# Reading a minibinder interface on acyl carrier protein

The surface our binder covers on acyl carrier protein is mostly helical, with a stretch of hydrophobic side chains on one side and exposed aromatic rings edged by acidic residues on the other. The binder is a 92-residue minibinder that meets it with three helices.

Target sequence: MNKSIKDALNILEREYYKIKGSINQYKVREEILNRVEEMKNRSIEKQNIQNNTTKETVLNAFVKIIEDTGYSDTDYEITENMTVLNIKEKFNLDTWDWFDIMVEVSELFDVHLDDELYLDDVVLKDIIEEILKDI

Starting binder sequence: MSGLTLSERNTAFRILILVLRPIPYNISKLLEKVFSSGDATDDAIEEIKEIYESHFDRVMDAFEDLVSDEQKRLVRKAYEEDFKDLVEAAKQ

A model of the two together, with the target as the first chain:
Amino acid sequence: MNKSIKDALNILEREYYKIKGSINQYKVREEILNRVEEMKNRSIEKQNIQNNTTKETVLNAFVKIIEDTGYSDTDYEITENMTVLNIKEKFNLDTWDWFDIMVEVSELFDVHLDDELYLDDVVLKDIIEEILKDI
Amino acid sequence: MSGLTLSERNTAFRILILVLRPIPYNISKLLEKVFSSGDATDDAIEEIKEIYESHFDRVMDAFEDLVSDEQKRLVRKAYEEDFKDLVEAAKQ
Repeated sequence: MNKSIKDALNILEREYYKIKGSINQYKVREEILNRVEEMKNRSIEKQNIQNNTTKETVLNAFVKIIEDTGYSDTDYEITENMTVLNIKEKFNLDTWDWFDIMVEVSELFDVHLDDELYLDDVVLKDIIEEILKDI
Repeated sequence: MSGLTLSERNTAFRILILVLRPIPYNISKLLEKVFSSGDATDDAIEEIKEIYESHFDRVMDAFEDLVSDEQKRLVRKAYEEDFKDLVEAAKQ
């Protein structure tokens, strides 16, 4: 029996029990309610965005959120013709970062974004067009 | 849609991401030990994978009615791809 494998598995099981003790559906619902209440206090900005939204408005929001989330070694200009993969590579973003970016944009414009729009080969322009269609 | 608003569902998804994302770090350390010790058999890697996937399932129990099937597919794919990437990195 491999001792180092046994030791490592025991560490993972211990980490699992820490998480299990802290996560349940009621705690998750409570955290959701707390975060939604905070967002209600900031709802005025959403209304103004919906009333004045253009293609440029959506692109600029993506640019700001991507630049706030990621890091580029150079001053790289984000354009609507870039794919999700291009953006992820240029801004050192992993897939989890991209999920956060898409959710933040969904919140900003109050638009549901289907999971197909998250895929690496999707062009930013197509996401922007879906947002404009649904507002 | 169990009556959650878009904001509530998006918030649940962000919490789910926050919970799942740190797990690969712990797995990467385990994989490094297994490969460095020369014990990287297919059976050992499969045992680690089973624990990794079991953890996902237990987290998803807490989110079962809070995230959409679409959101579940997105995070499962990312979670599975992370394991594949970690195994490849540990093989060097």

Every structure and every change in binding here comes from computation on predicted complexes, not from measurement. Each round makes three mutations in the binder and compares the variant with the reference, the best design so far.

## Round 1: alanine in place of Thr11, isoleucine in place of Pro24, glutamine in place of Lys33

Predicted affinity increases relative to the starting design. All three sites lie in the binder's first helix. Ala11 keeps threonine's contact with target Arg35 but loses Ile32, while Gln33 brushes target Ala8 instead of Ile11. Pro24 has no steady partner, whereas Ile24 rests against target Trp96. Covering that ring plausibly helps, though no mutation is tested alone. This variant becomes the reference.

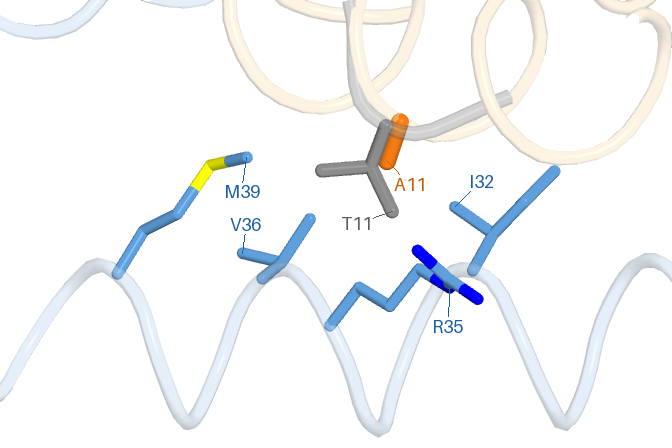
Alanine in place of Thr11 near target Ile32 and Arg35, with the old side chain gray, the new one orange and target residues blue. Throughout, dashed lines are the polar contacts of just the one model drawn; the text follows the consensus of the predictions, so the two can differ.

## Round 2: valine in place of Leu20, tryptophan in place of Arg21, valine in place of Leu74

These mutations are predicted to weaken binding greatly. In the reference, Leu20 and Arg21 flank target Trp96, Arg21 forms salt bridges with target Asp94 and Asp97, and Leu74 lies against target Phe99, Asp115 and Tyr118. The variant cannot be placed reliably, so we can only infer that shorter side chains and a lost charge undermine this patch. The reference stays.

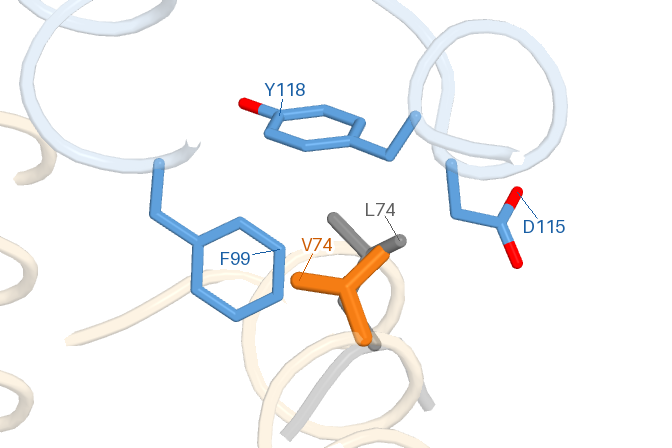
Valine in place of Leu74, with target Phe99, Asp115 and Tyr118.

## Round 3: tryptophan in place of Arg14, phenylalanine in place of Val34, proline in place of Glu70

Per the model, this set probably lowers affinity sharply. Trp14 leans on target Arg35, giving up arginine's salt bridge to Asp100 and its contact with Val103. Phe34 meets target Ile5 more fully than valine does. Pro70 loses the hydrogen bond to target His112 and may strain the binder's third helix. We keep the reference.

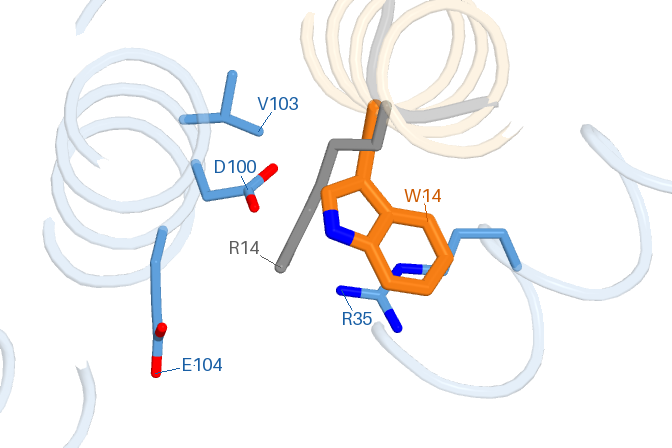
Tryptophan in place of Arg14, with target Arg35, Asp100 and Val103.

## Round 4: valine in place of Ala11, leucine in place of Asn26, tyrosine in place of Arg73

Benchmarked against the reference, this variant ranks far lower for predicted binding. Val11 adds target Ile32, and Leu26 adds target Glu15. However, Tyr73 cannot replace arginine's salt bridge to target Asp115, and the binder loses hydrogen bonds to target Ser106 and Trp96. The extra packing seems a poor trade for these polar contacts, and it is not retained.

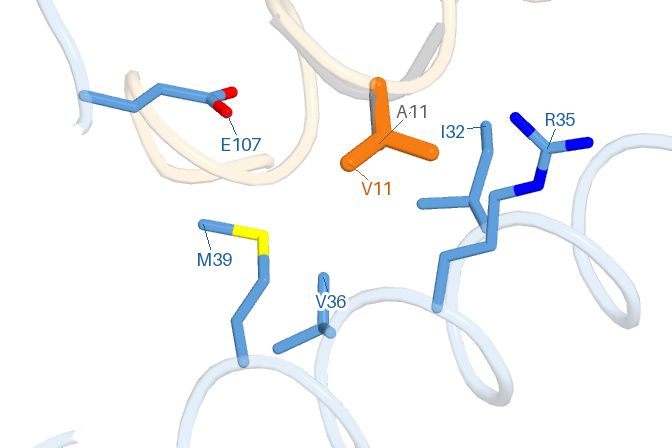
Valine in place of Ala11, with target Ile32, Arg35 and Val36.

## Round 5: threonine in place of Ser7, glutamine in place of Arg14, aspartate in place of Glu70

Against the reference, this variant roughly ties on predicted affinity. Thr7 preserves hydrogen bonding to target Glu107 and adds packing with Val36 and Met39. Asp70 still bonds to target His112. Gln14 exchanges the salt bridge with target Asp100 for a hydrogen bond to Arg35, so that bridge appears dispensable, at least in this combination. The reference is unchanged.

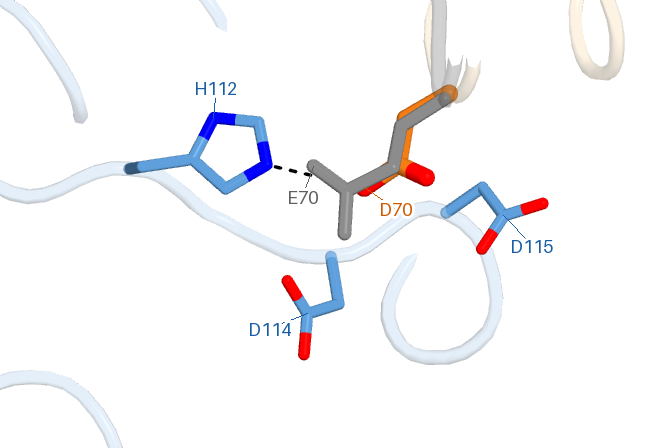
Aspartate in place of Glu70, with target His112, Asp114 and Asp115.

## Round 6: isoleucine in place of Leu6, aspartate in place of Glu47, tyrosine in place of Glu70

Computed affinity decreases steeply. Ile6 loses leucine's hold on target His112, and Tyr70 touches that histidine without glutamate's hydrogen bond. Asp47, like glutamate, is peripheral, only grazing target Met1. Loosening two contacts to one histidine may explain the drop, although the binder's Arg21 and Tyr79 also slip off target Trp96. The reference stands.

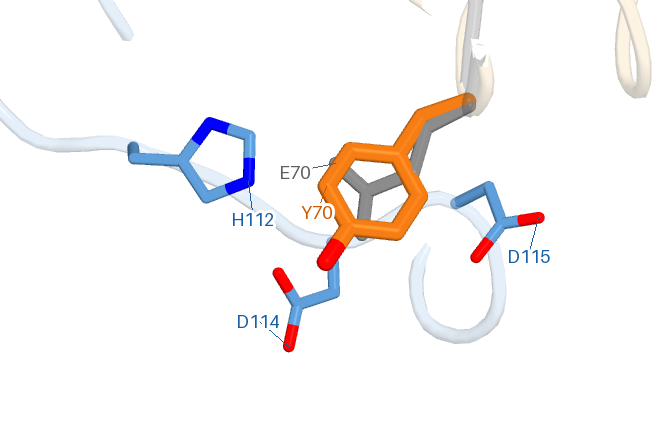
Tyrosine in place of Glu70, with target His112, Asp114 and Asp115.

## Round 7: leucine in place of Val19, methionine in place of Leu30, phenylalanine in place of Asp82

In the computational screen, these mutations are predicted to weaken binding markedly. Leu19 keeps the contact with target Ile23, and Met30 extends from target Ala8 to Leu9 and Leu12. Phe82, though, cannot reproduce aspartate's hydrogen bond to target Trp96, and the binder's Ser7 and Asn10 lose theirs to target Glu107. Those losses may outweigh the added packing. Nothing carries forward.

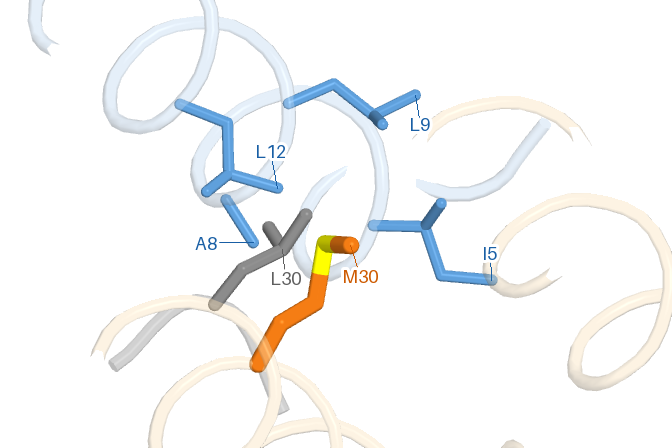
Methionine in place of Leu30, with target Ala8, Leu9 and Leu12.

## Round 8: methionine in place of Ala11, serine in place of Leu66, arginine in place of Val75

The model suggests much lower affinity and offers no dependable arrangement of the complex. In the reference, Ala11 sits against target Arg35, Leu66 covers target Val28 and Arg29, and Val75 touches target Trp96. Crowding at 11, lost hydrophobic cover at 66 and a buried charge at 75 are all possible causes. The reference remains.

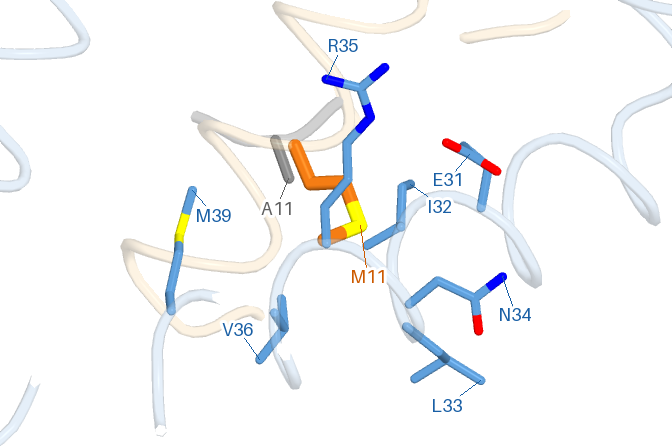
Methionine in place of Ala11, laid onto the earlier design's pose, with target Ile32, Arg35 and Val36.

## Round 9: methionine in place of Leu20, isoleucine in place of Arg21, lysine in place of Glu70

This variant ranks below the reference for predicted binding. Met20 and Ile21 both still touch target Trp96, but isoleucine forfeits the salt bridges to Asp94 and Asp97. Lys70 turns a like-charge approach to target Asp114 into a salt bridge while losing the bond to His112. The new charge pair apparently fails to compensate, so we keep the reference.

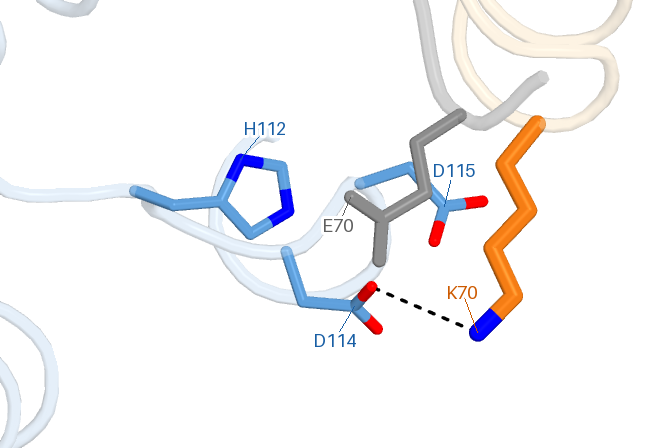
Lysine in place of Glu70, with target His112, Asp114 and Asp115.

## Round 10: phenylalanine in place of Leu6, proline in place of Asp39, methionine in place of Phe63

This variant loses to the reference on predicted affinity. Phe6 spreads from target His112 onto Asp110 and Val111, and Met63 reaches target Ile23 as well as Val28. In the binder's loop, Pro39 abandons aspartate's hydrogen bond to target Asn2 and its packing on Ile5, the most visible cost. The variant is set aside.

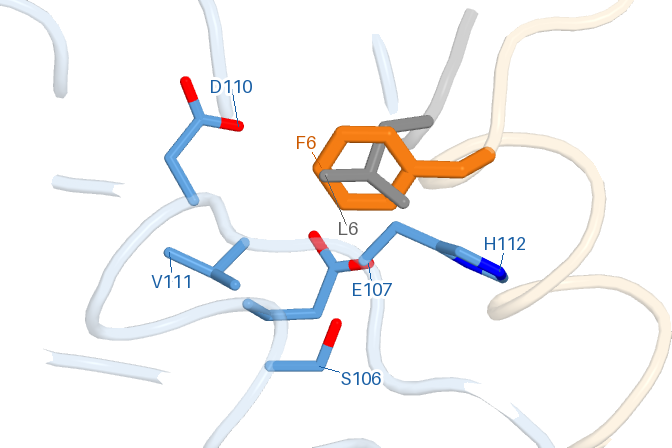
Phenylalanine in place of Leu6, with target Asp110, Val111 and His112.

## Round 11: aspartate in place of Asn10, glutamate in place of Ala11, isoleucine in place of Leu20

Modelled affinity falls far below the reference. Asp10 loses asparagine's hydrogen bonds to target Ser106 and Glu107. Glu11 gains a salt bridge with target Arg35 but also sits near Glu107, while Ile20 stays on target Trp96. Two new negative charges beside an acidic target helix are probably unwelcome. The reference holds.

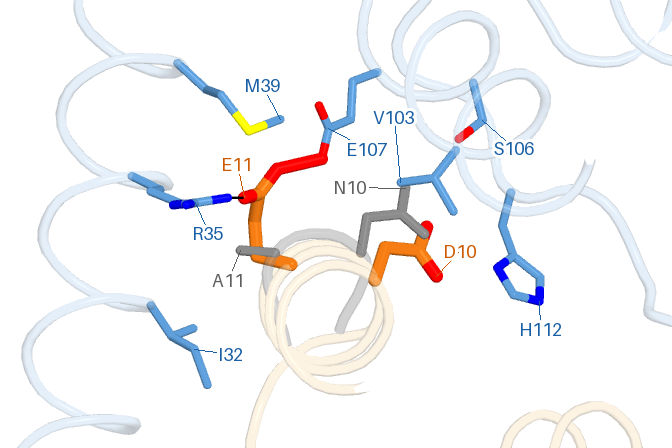
Aspartate in place of Asn10 and glutamate in place of Ala11, with target Arg35, Ser106 and Glu107.

## Round 12: lysine in place of Ser7, isoleucine in place of Arg58, isoleucine in place of Phe63

These mutations are predicted to weaken binding considerably. Lys7 only skims the target, losing serine's hydrogen bond to Glu107 despite its complementary charge. Ile58 stays on target Tyr16 and removes a positive charge near Lys20, but Ile63 loses phenylalanine's contact with target Val28. The two lost contacts likely dominate, and the reference stays.

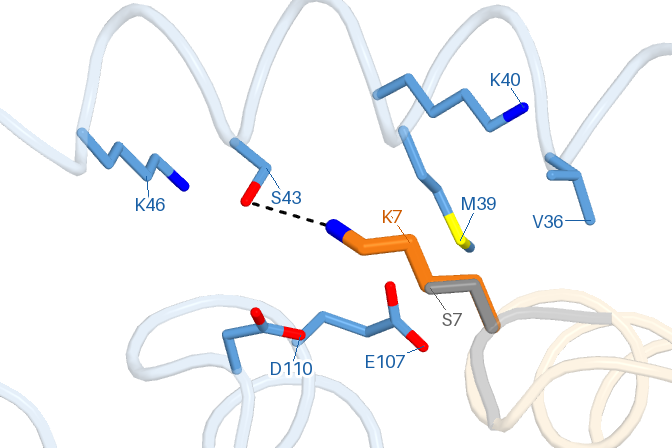
Lysine in place of Ser7, with target Val36, Lys40, Glu107 and Asp110.

## Round 13: phenylalanine in place of Leu6, valine in place of Ile24, glycine in place of Asp82

Per the model, this set probably lowers affinity. Phe6 now rests on target Val111 rather than His112. Val24 and Gly82 both let go of target Trp96, removing a packing contact and a hydrogen bond. This fits the idea that the ring benefits from close cover. We keep the reference.

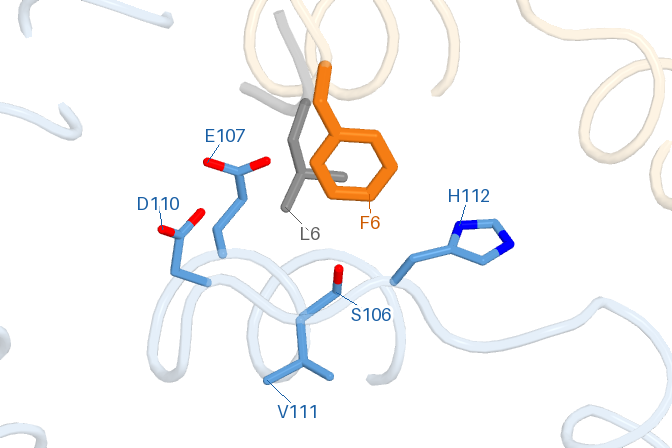
Phenylalanine in place of Leu6, with target Val111 and His112.

## Round 14: tyrosine in place of Ile17, tryptophan in place of Arg58, methionine in place of Ala78

This variant ranks far below the reference for predicted binding, and its position on the target is uncertain. In the reference, Ile17 and Ala78 both fit against target Trp96 and Phe99, while Arg58 lies on target Tyr16. All three replacements are bulkier, so crowding is a reasonable guess. None is adopted.

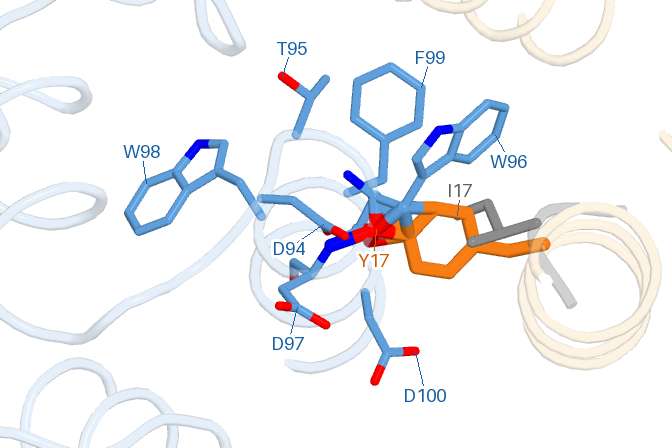
Tyrosine in place of Ile17, with target Trp96 and Phe99.

## Round 15: glycine in place of Ala44, glutamate in place of Arg58, valine in place of Ala62

Against the reference, this variant wins on predicted affinity. All three sites are in the binder's second helix. Glu58 keeps the packing on target Tyr16, adds a hydrogen bond to it and removes the like-charge approach to Lys20. Val62 settles against target Asn24, where alanine only grazes Ile23, and Gly44 now brushes target Ile5. Better charge matching and fit may both contribute. This becomes the reference.

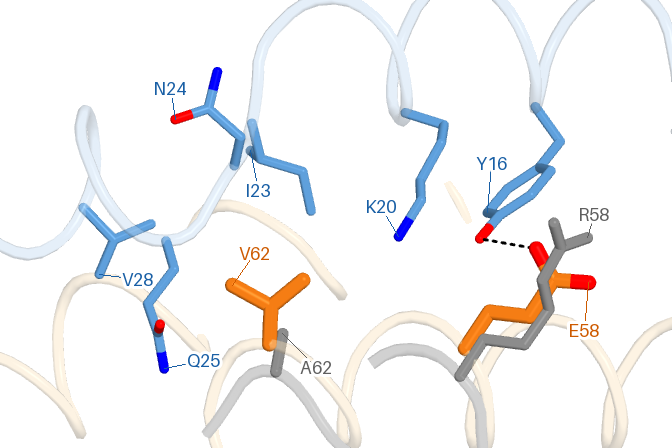
Glutamate in place of Arg58 and valine in place of Ala62, with target Tyr16, Lys20 and Asn24.

## Round 16: valine in place of Glu8, methionine in place of Ala78, serine in place of Asp82

Predicted affinity drops sharply relative to the new reference. Val8 keeps target Ile32 but loses Val36, and Ser82 preserves the hydrogen bond to target Trp96. Met78 adds target Thr95, yet the binder's Ile17 parts from Trp96, which suggests that methionine disturbs a snug site. The reference stands.

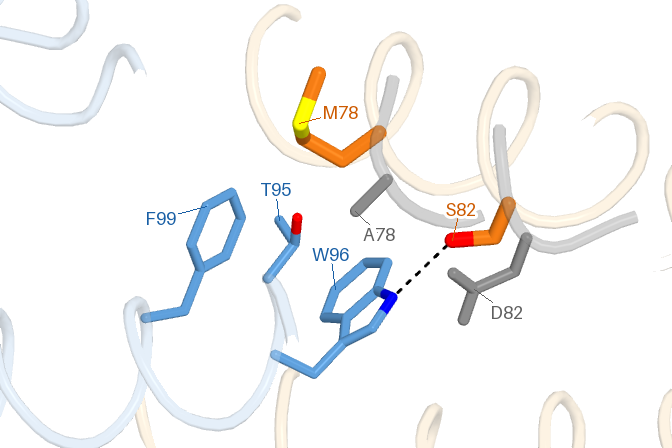
Methionine in place of Ala78 and serine in place of Asp82, with target Thr95, Trp96 and Phe99.

## Round 17: isoleucine in place of Asn10, lysine in place of Leu30, phenylalanine in place of Leu66

These mutations are predicted to weaken binding. Ile10 cannot make asparagine's hydrogen bond to target Ser106. Lys30 loses target Leu12 and brings a charge to a hydrophobic surface. Phe66 adds target Gln25 to leucine's contacts, apparently without making up the difference. The reference is retained.

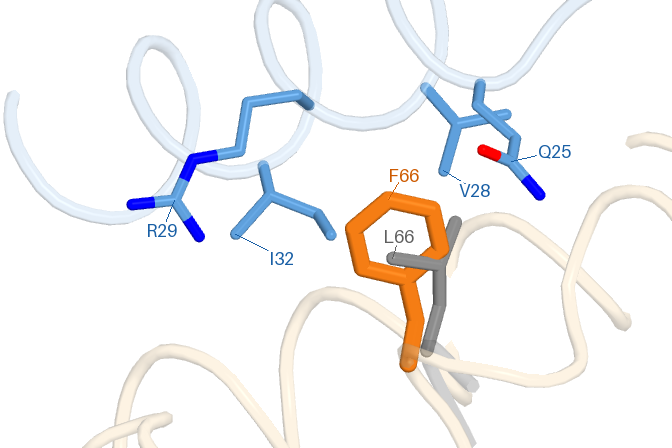
Phenylalanine in place of Leu66, with target Gln25, Val28, Arg29 and Ile32.

## Round 18: threonine in place of Leu6, lysine in place of Ile17, aspartate in place of Glu58

The model points to much lower affinity. Thr6 no longer holds target Val111 or His112. Lys17 gains a salt bridge to target Asp100 but leaves Phe99, and the shorter Asp58 touches target Tyr16 without hydrogen bonding. One new charge pair seems unable to offset these losses. Nothing carries forward.

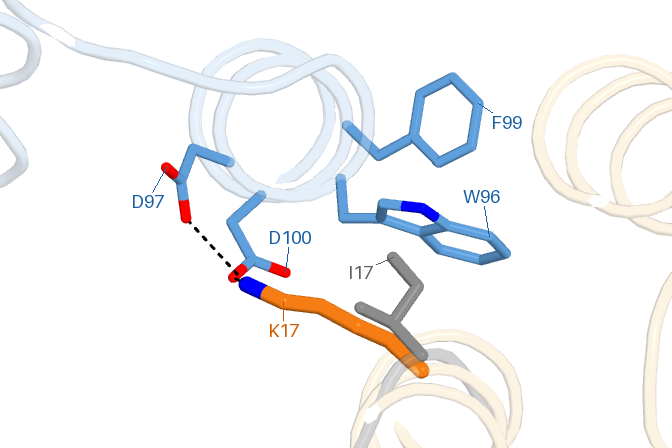
Lysine in place of Ile17, with target Trp96, Phe99 and Asp100.

## Round 19: aspartate in place of Glu47, leucine in place of Glu58, aspartate in place of Ala78

Benchmarked against the reference, this variant ranks lower for predicted binding. Asp47 keeps target Leu9 but loses Met1. Leu58 packs more widely, onto target Ile19 and Lys20, but cannot hydrogen bond to Tyr16. Asp78 gains a hydrogen bond to target Trp96, though placing a charge against aromatic rings may be costly. The reference stays.

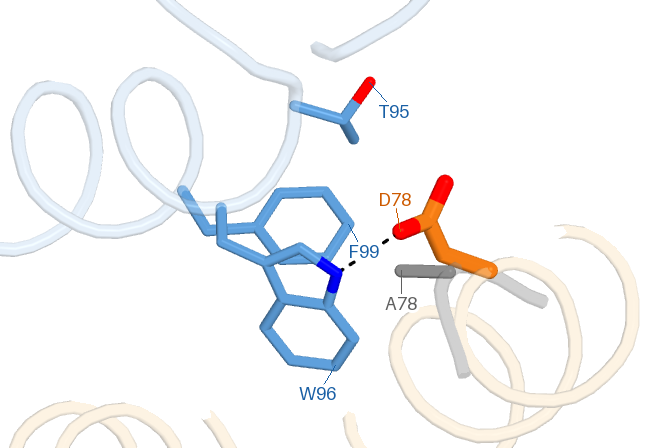
Aspartate in place of Ala78, with target Thr95, Trp96 and Phe99.

## What this target wants from a binder

The best design comes from round 15 and also carries the mutations of round 1. It is predicted to bind far better than the starting design, with a confidently modelled interface.

Final binder sequence: MSGLTLSERNAAFRILILVLRPIIYNISKLLEQVFSSGDATDDGIEEIKEIYESHFDEVMDVFEDLVSDEQKRLVRKAYEEDFKDLVEAAKQ

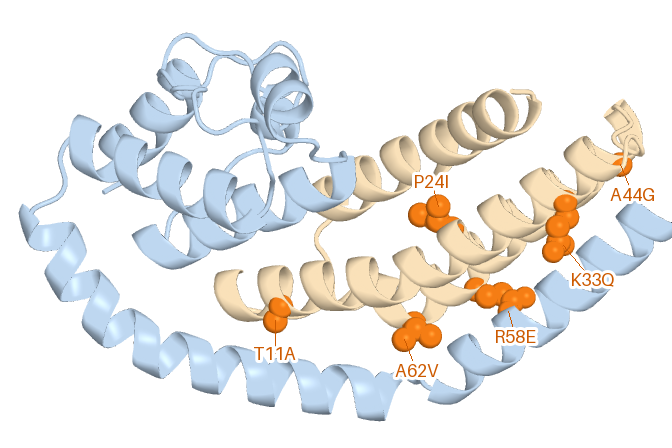
The final complex, with the target pale blue, the binder pale orange and side chains that differ from the start as orange spheres.

Because mutations always come in threes, preferences at single positions remain inferences. The predictions favor close hydrophobic cover of target Trp96 and Phe99, supplied by the binder's Ile17, Leu20, Ile24, Leu74, Val75 and a small Ala78. Around the rim, they favor binder Arg21 pairing with target Asp94 and Asp97, binder Arg73 with target Asp115, and binder Asp82 hydrogen bonding to target Trp96.

Nearby, they favor a neutral hydrogen-bonding residue at binder position 10 for target Ser106, and leucine at 6 with glutamate or aspartate at 70 for target His112. Across the rest of the surface, the preferred binder has alanine at 11, hydrophobic side chains at 30, 62, 63 and 66, and glutamate at 58, long enough to bond to target Tyr16.

The predictions disfavor extra bulk at binder positions 11 and 78, charges on hydrophobic patches, and new acids beside target Glu107. Added packing or a new salt bridge repeatedly fails to improve predicted binding when established contacts are lost along with it.